# Minibinder design against a Bacteroidota PepSY-like protein

The target is a putative beta-lactamase-inhibitor-like PepSY-like domain-containing protein from Bacteroidota.

Target sequence: MKKLTWLAAVLMTGSALTFMACDKDDPIETTTSYAELPQAGKKMIETHFGVNTVASVTRKNNADTDGSLYEVRLTSGIEIDLDKDGNWTDIDGNNQKLPDALIPSPILSYVTKQYPAPLFIEGIDKEPYGYQIDLSNELDLKFNTEGAFIGLDD

Starting binder sequence: QSIIELARKVENFLFSLERKARIMPRLPKKMIRRLARKFNRIAELLEERAEKGDEDAAEILEIMQEEFEDFLEKGEVKLSRIRRFLKRLQ

All structures and binding outcomes here are computed predictions, not laboratory measurements.

## Polar contacts on helices 1 and 2

Asn12Asp with Met24Tyr likely makes the binder much looser than the starting sequence, which remains the parent. Asn12, on helix 1, hydrogen-bonds to the backbone of target Asn137 and rests against Glu138 and Leu139, while the binder's loop residue Met24 has no lasting contact. The variant cannot be placed reliably. Aspartate may lose the hydrogen bond and repel Glu138, but its effect is not separated from the tyrosine's.

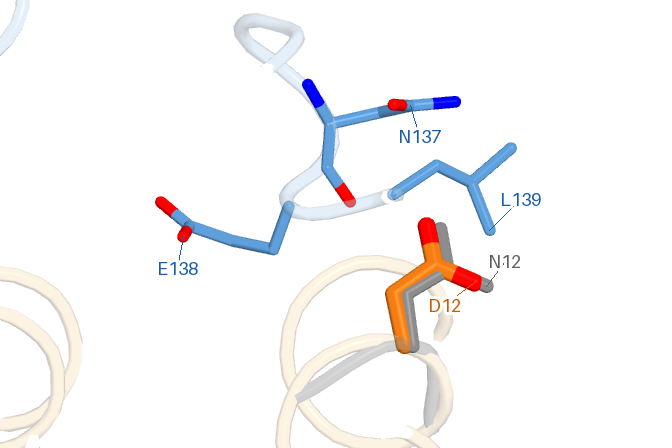
Asn12Asp overlaid on the parent's pose, with the old side chain gray, the new one orange, and target Asn137, Glu138 and Leu139 blue. The close-ups each come from a single predicted structure, whose polar contacts are dashed; the discussion ignores those that don't recur across predictions.

When Arg34His and Glu69Pro enter the binder, predicted affinity falls sharply. Arg34, on helix 2, forms salt bridges with target Asp90, Asp125 and Asp134; binder Glu69, on helix 3, has no steady partner. No dependable complex emerges for the variant. A shorter, mostly neutral histidine probably suits this acidic patch poorly, and proline may disrupt helix 3.

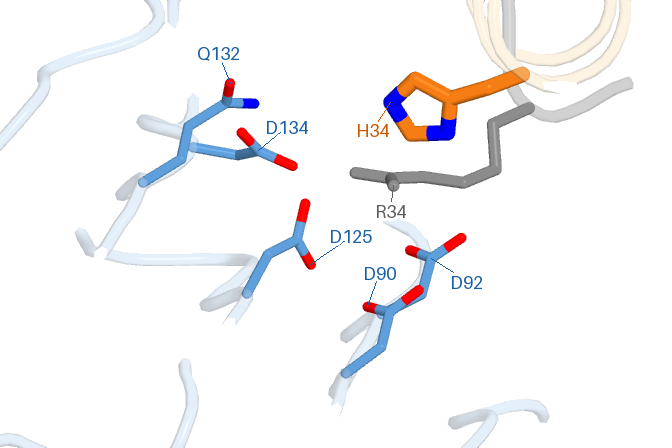
Arg34His overlaid on the parent's pose, near target Asp90, Asp125 and Asp134.

## The interface margins and position 12

With Arg8Glu and Glu44Gln, the binder is expected to bind about as tightly as the parent sequence, and neither is kept. These positions make no consistent target contact before or after, which may explain their tolerance of altered charge.

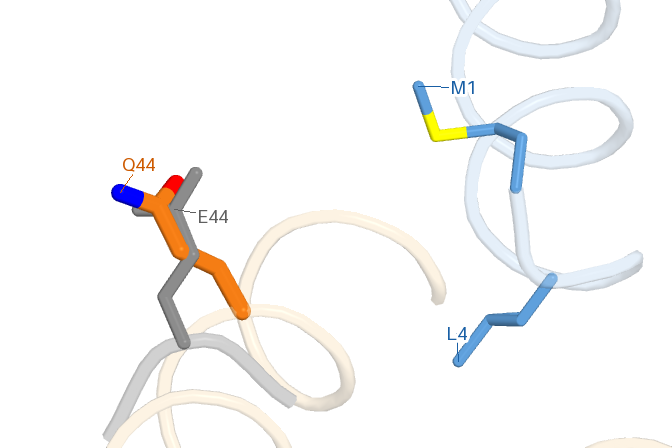
Glu44Gln with target Met1 and Leu4.

Phe68Tyr is predicted to be inconsequential for binding in this parent sequence, which stays unchanged. Neither ring holds a contact from its place on helix 3. As the pose shifts, target Asp125 trades binder Arg34 for Lys30, and salt bridges to target Asp23 and Asp81 lapse.

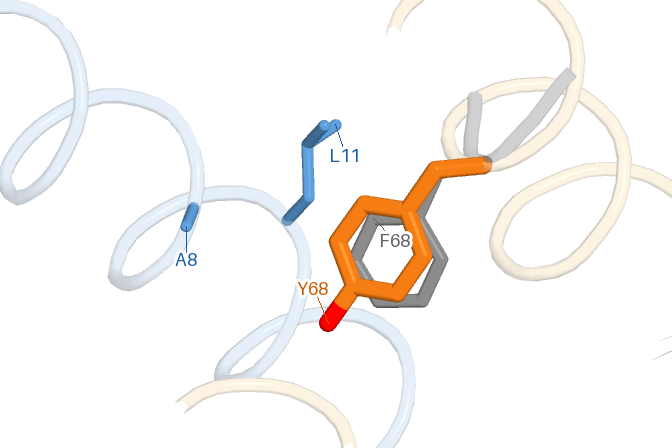
Phe68Tyr with target Ala8 and Leu11.

The binding outlook for Asn12Phe is likely negative, and it is set aside. Phenylalanine still lies against target Asn137, Glu138 and Leu139 but cannot make asparagine's hydrogen bond to the backbone. That bond appears to matter, since new salt bridges from binder Lys38 and Arg41 do not compensate, although other contacts are also lost as the pose moves.

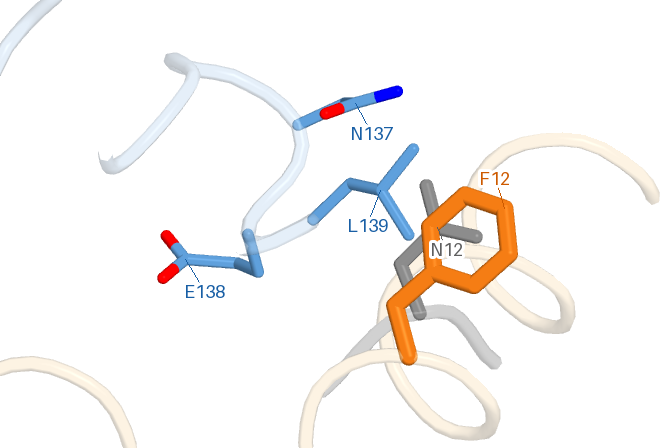
Asn12Phe with target Asn137, Glu138 and Leu139.

The Glu69Arg variant, modelled with the target, seems no different as a binder and is not retained. Neither side chain engages the target steadily, so charge at this helix 3 position appears unimportant in this parent sequence.

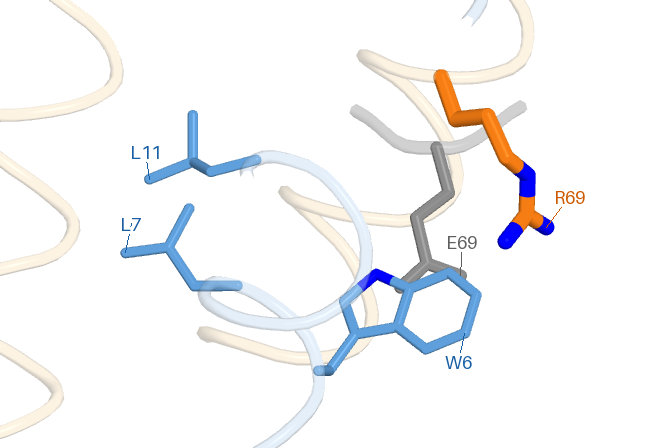
Glu69Arg with target Trp6, Leu7 and Leu11.

## Around the target's N-terminal segment

Leu45Gln with Gln65Glu likely makes a tighter binder, and this variant becomes the parent sequence. Gln45, on helix 2, grazes target Asn95, where leucine had no stable contact; position 65, on helix 3, has no partner either way. The pose adjusts, bringing binder Phe39 against target Trp6 and rearranging several salt bridges. The replacements' own contacts do not explain the gain.

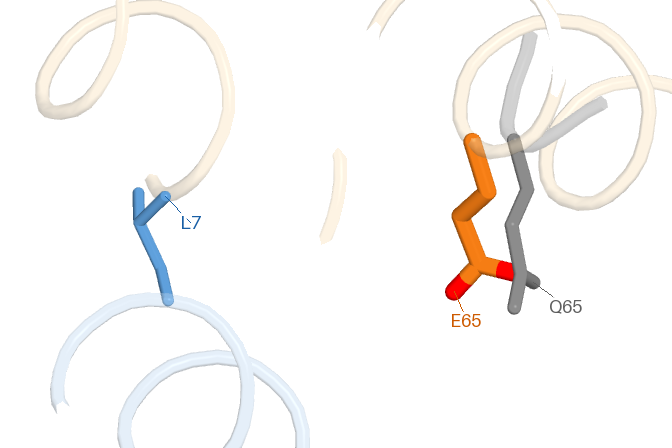
Gln65Glu with target Leu7.

When Lys9Ile and Ile32Arg are introduced, predicted affinity rises, and both are carried forward. On helix 1, Ile9 sits against target Asn137 and Glu138, as lysine did. On helix 2, Ile32 leaned on target Leu17, whereas Arg32 lies against target Phe19, hydrogen-bonds to its backbone and forms a salt bridge with Asp26. Binder Lys29 and Arg33 also gain salt bridges, to target Glu29 and Glu79 respectively. Arginine's reach and charge plausibly help, but neither replacement is tested alone.

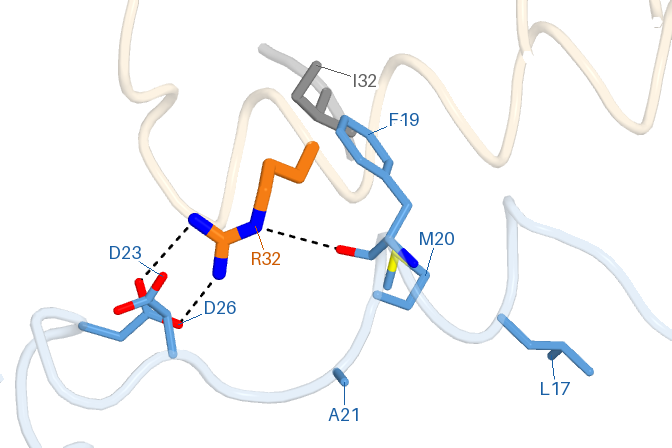
Ile32Arg with target Leu17, Phe19 and Asp26.

With Phe68Tyr added to this parent sequence, the binder is expected to bind more tightly, and the replacement is kept. Phenylalanine only brushed target Phe19, and tyrosine has no steady contact. In the shifted pose, binder Phe13 meets target Glu138, while binder Arg32 lets go of target Phe19. These contacts offer no clear explanation, but the earlier neutral result suggests that this replacement's value depends on the surrounding sequence.

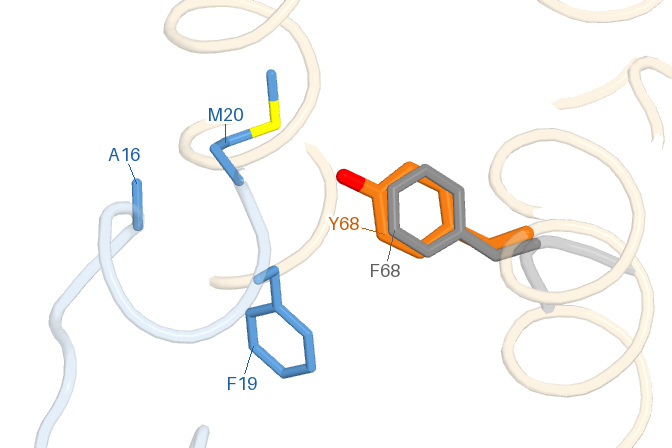
Phe68Tyr with target Ala16, Phe19 and Met20.

## The target's acidic loops and strands

Arg22Val with Leu72Phe is predicted to be very harmful to binding, so the parent sequence stands. Arg22, on helix 1, pairs with target Asp153, whereas valine finds no partner. On helix 3, position 72 merely exchanges a glancing contact with target Phe19 for one with Met20. The lost salt bridge is the more evident candidate, though the larger ring may contribute.

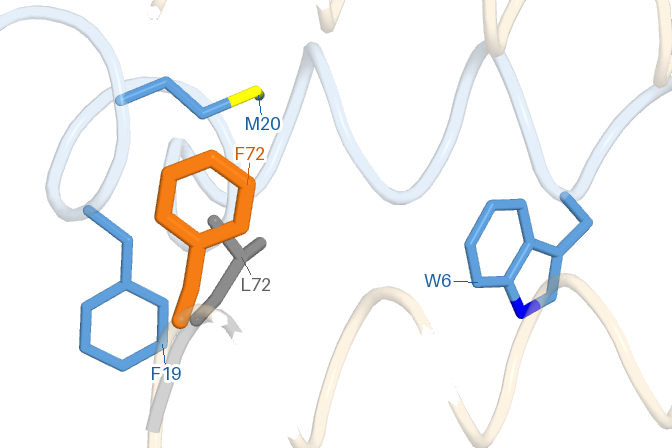
Leu72Phe with target Trp6, Phe19 and Met20.

For Ile9Glu with Glu47Asn, the computed binding outlook is strongly negative, and both are dropped. Glu9 keeps isoleucine's contact with target Asn137 but loses Glu138, while binder position 47, on helix 2, remains unengaged. Along helix 1, Phe13 leaves target Glu138, and Lys20 and Arg22 lose their salt bridges to target Asp140 and Asp153. Repulsion between the new glutamate and Glu138 may displace this helix.

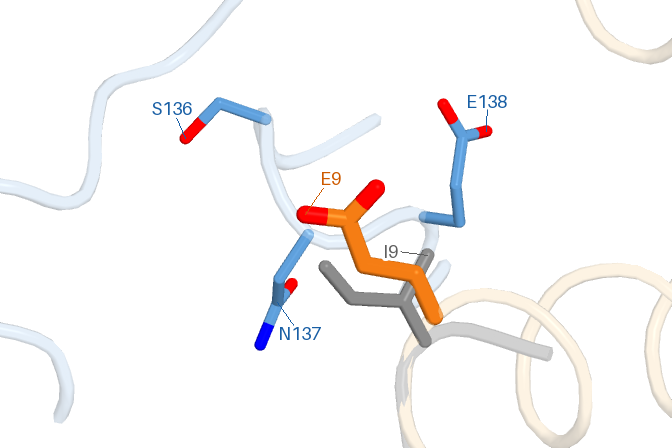
Ile9Glu with target Ser136, Asn137 and Glu138.

The variant carrying Arg26Tyr and Glu69Asp is modelled as a much weaker binder and is not kept. The binder's loop residue Arg26 rests on target Asp25 and pairs with target Asp26; tyrosine does neither. Asp69 loses glutamate's faint contact with target Trp6, and binder Arg22 parts from target Asp153. Removing a positive charge beside an acidic loop is a plausible cause.

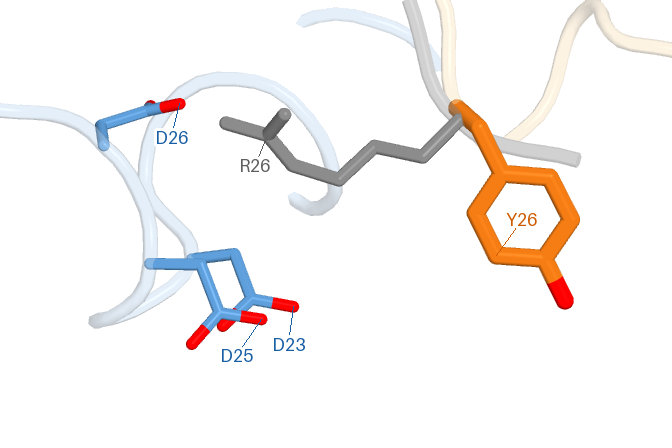
Arg26Tyr with target Asp23, Asp25 and Asp26.

Asn12Asp with Lys29Glu likely makes the binder far looser than the parent sequence, which is retained. Beforehand, Asn12 hydrogen-bonds to the backbone of target Asn137, and Lys29, on helix 2, pairs with target Glu29. The variant has no trustworthy pose from which to read new contacts. Both replacements put negative charge at positions facing target glutamates, so either could be responsible.

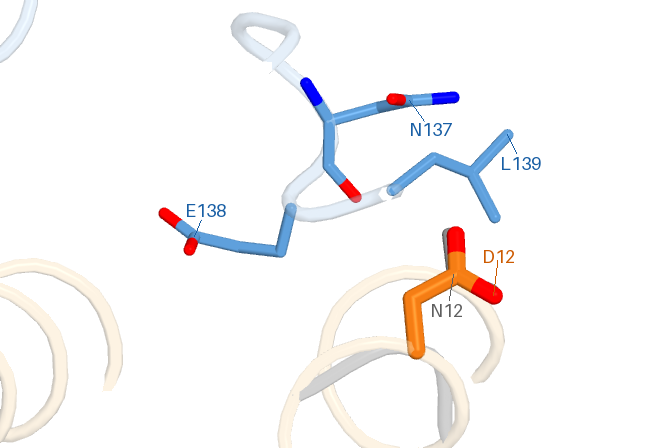
Asn12Asp overlaid on the parent's pose, near target Asn137, Glu138 and Leu139.

When Ile9Thr and Glu69Gly go into the binder, predicted affinity falls, and neither is adopted. Threonine preserves the contacts with target Asn137 and Glu138, while glycine gives up the light touch on target Trp6. Binder Lys20 and Arg22 again lose their salt bridges. Both new residues favor helices less than those they replace, which might unsettle the binder's shape.

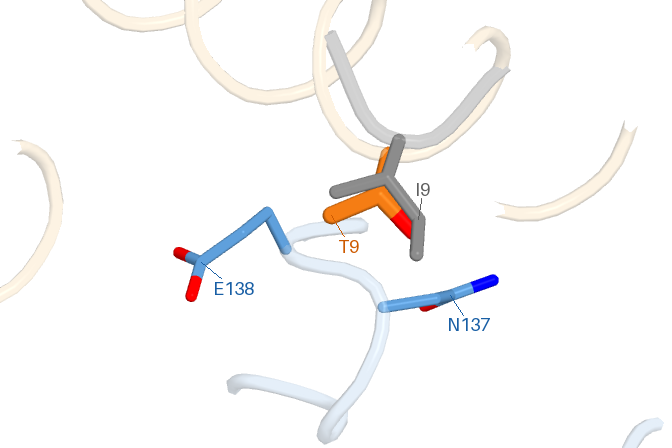
Ile9Thr with target Asn137 and Glu138.

Arg34Tyr is predicted to be severely harmful to binding and is discarded. In the parent sequence, Arg34 forms salt bridges with target Asp90, Asp92 and Asp125; with tyrosine, the binder's placement becomes uncertain. This lone replacement isolates position 34 and, consistent with the histidine variant, suggests that the aspartate cluster needs a long, positively charged partner.

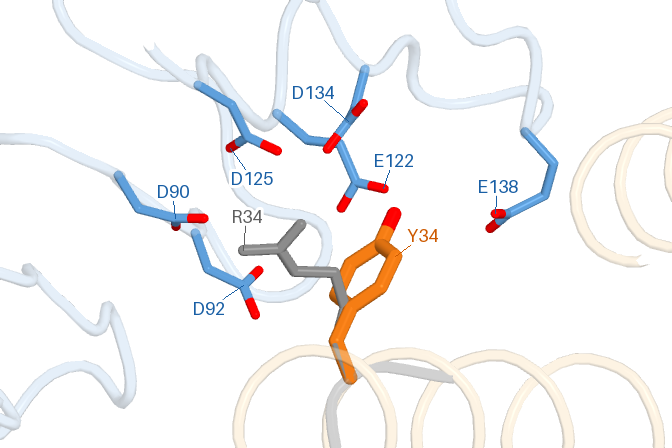
Arg34Tyr overlaid on the parent's pose, near target Asp90, Asp92 and Asp125.

## The whole interface

The best design carries Lys9Ile, Ile32Arg, Leu45Gln, Gln65Glu and Phe68Tyr. It is predicted to bind far better than the starting sequence, with a confidently modelled interface.

Final binder sequence: QSIIELARIVENFLFSLERKARIMPRLPKKMRRRLARKFNRIAEQLEERAEKGDEDAAEILEIMEEEYEDFLEKGEVKLSRIRRFLKRLQ

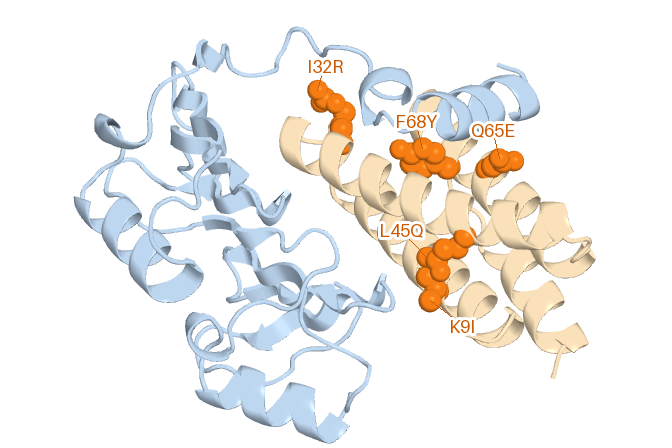
The final complex, with the target pale blue, the binder pale orange and side chains that differ from the start as orange spheres.

The predictions favor a binder that presents long, positive side chains to this acidic target. The clearest case is Arg34, facing target Asp90, Asp92 and Asp125. Paired replacements also support Arg22, Arg26, Lys29 and Arg32. Binder Arg19, Lys20, Lys30, Arg33, Arg37, Lys38 and Arg41 form further modelled salt bridges, but these positions are untested.

Against target Asn137 to Leu139, the predictions favor a neutral hydrogen-bond donor, asparagine, at binder position 12 and, less certainly, isoleucine at position 9. Tyrosine is preferred at position 68 once the other retained replacements are present, despite lacking a steady contact.

The predictions argue against acidic residues at binder positions 9, 12 and 29, against phenylalanine at 12, and against trading interface arginines for neutral or aromatic side chains. Proline and glycine within helix 3 are probably also best avoided, though each appears only alongside another replacement.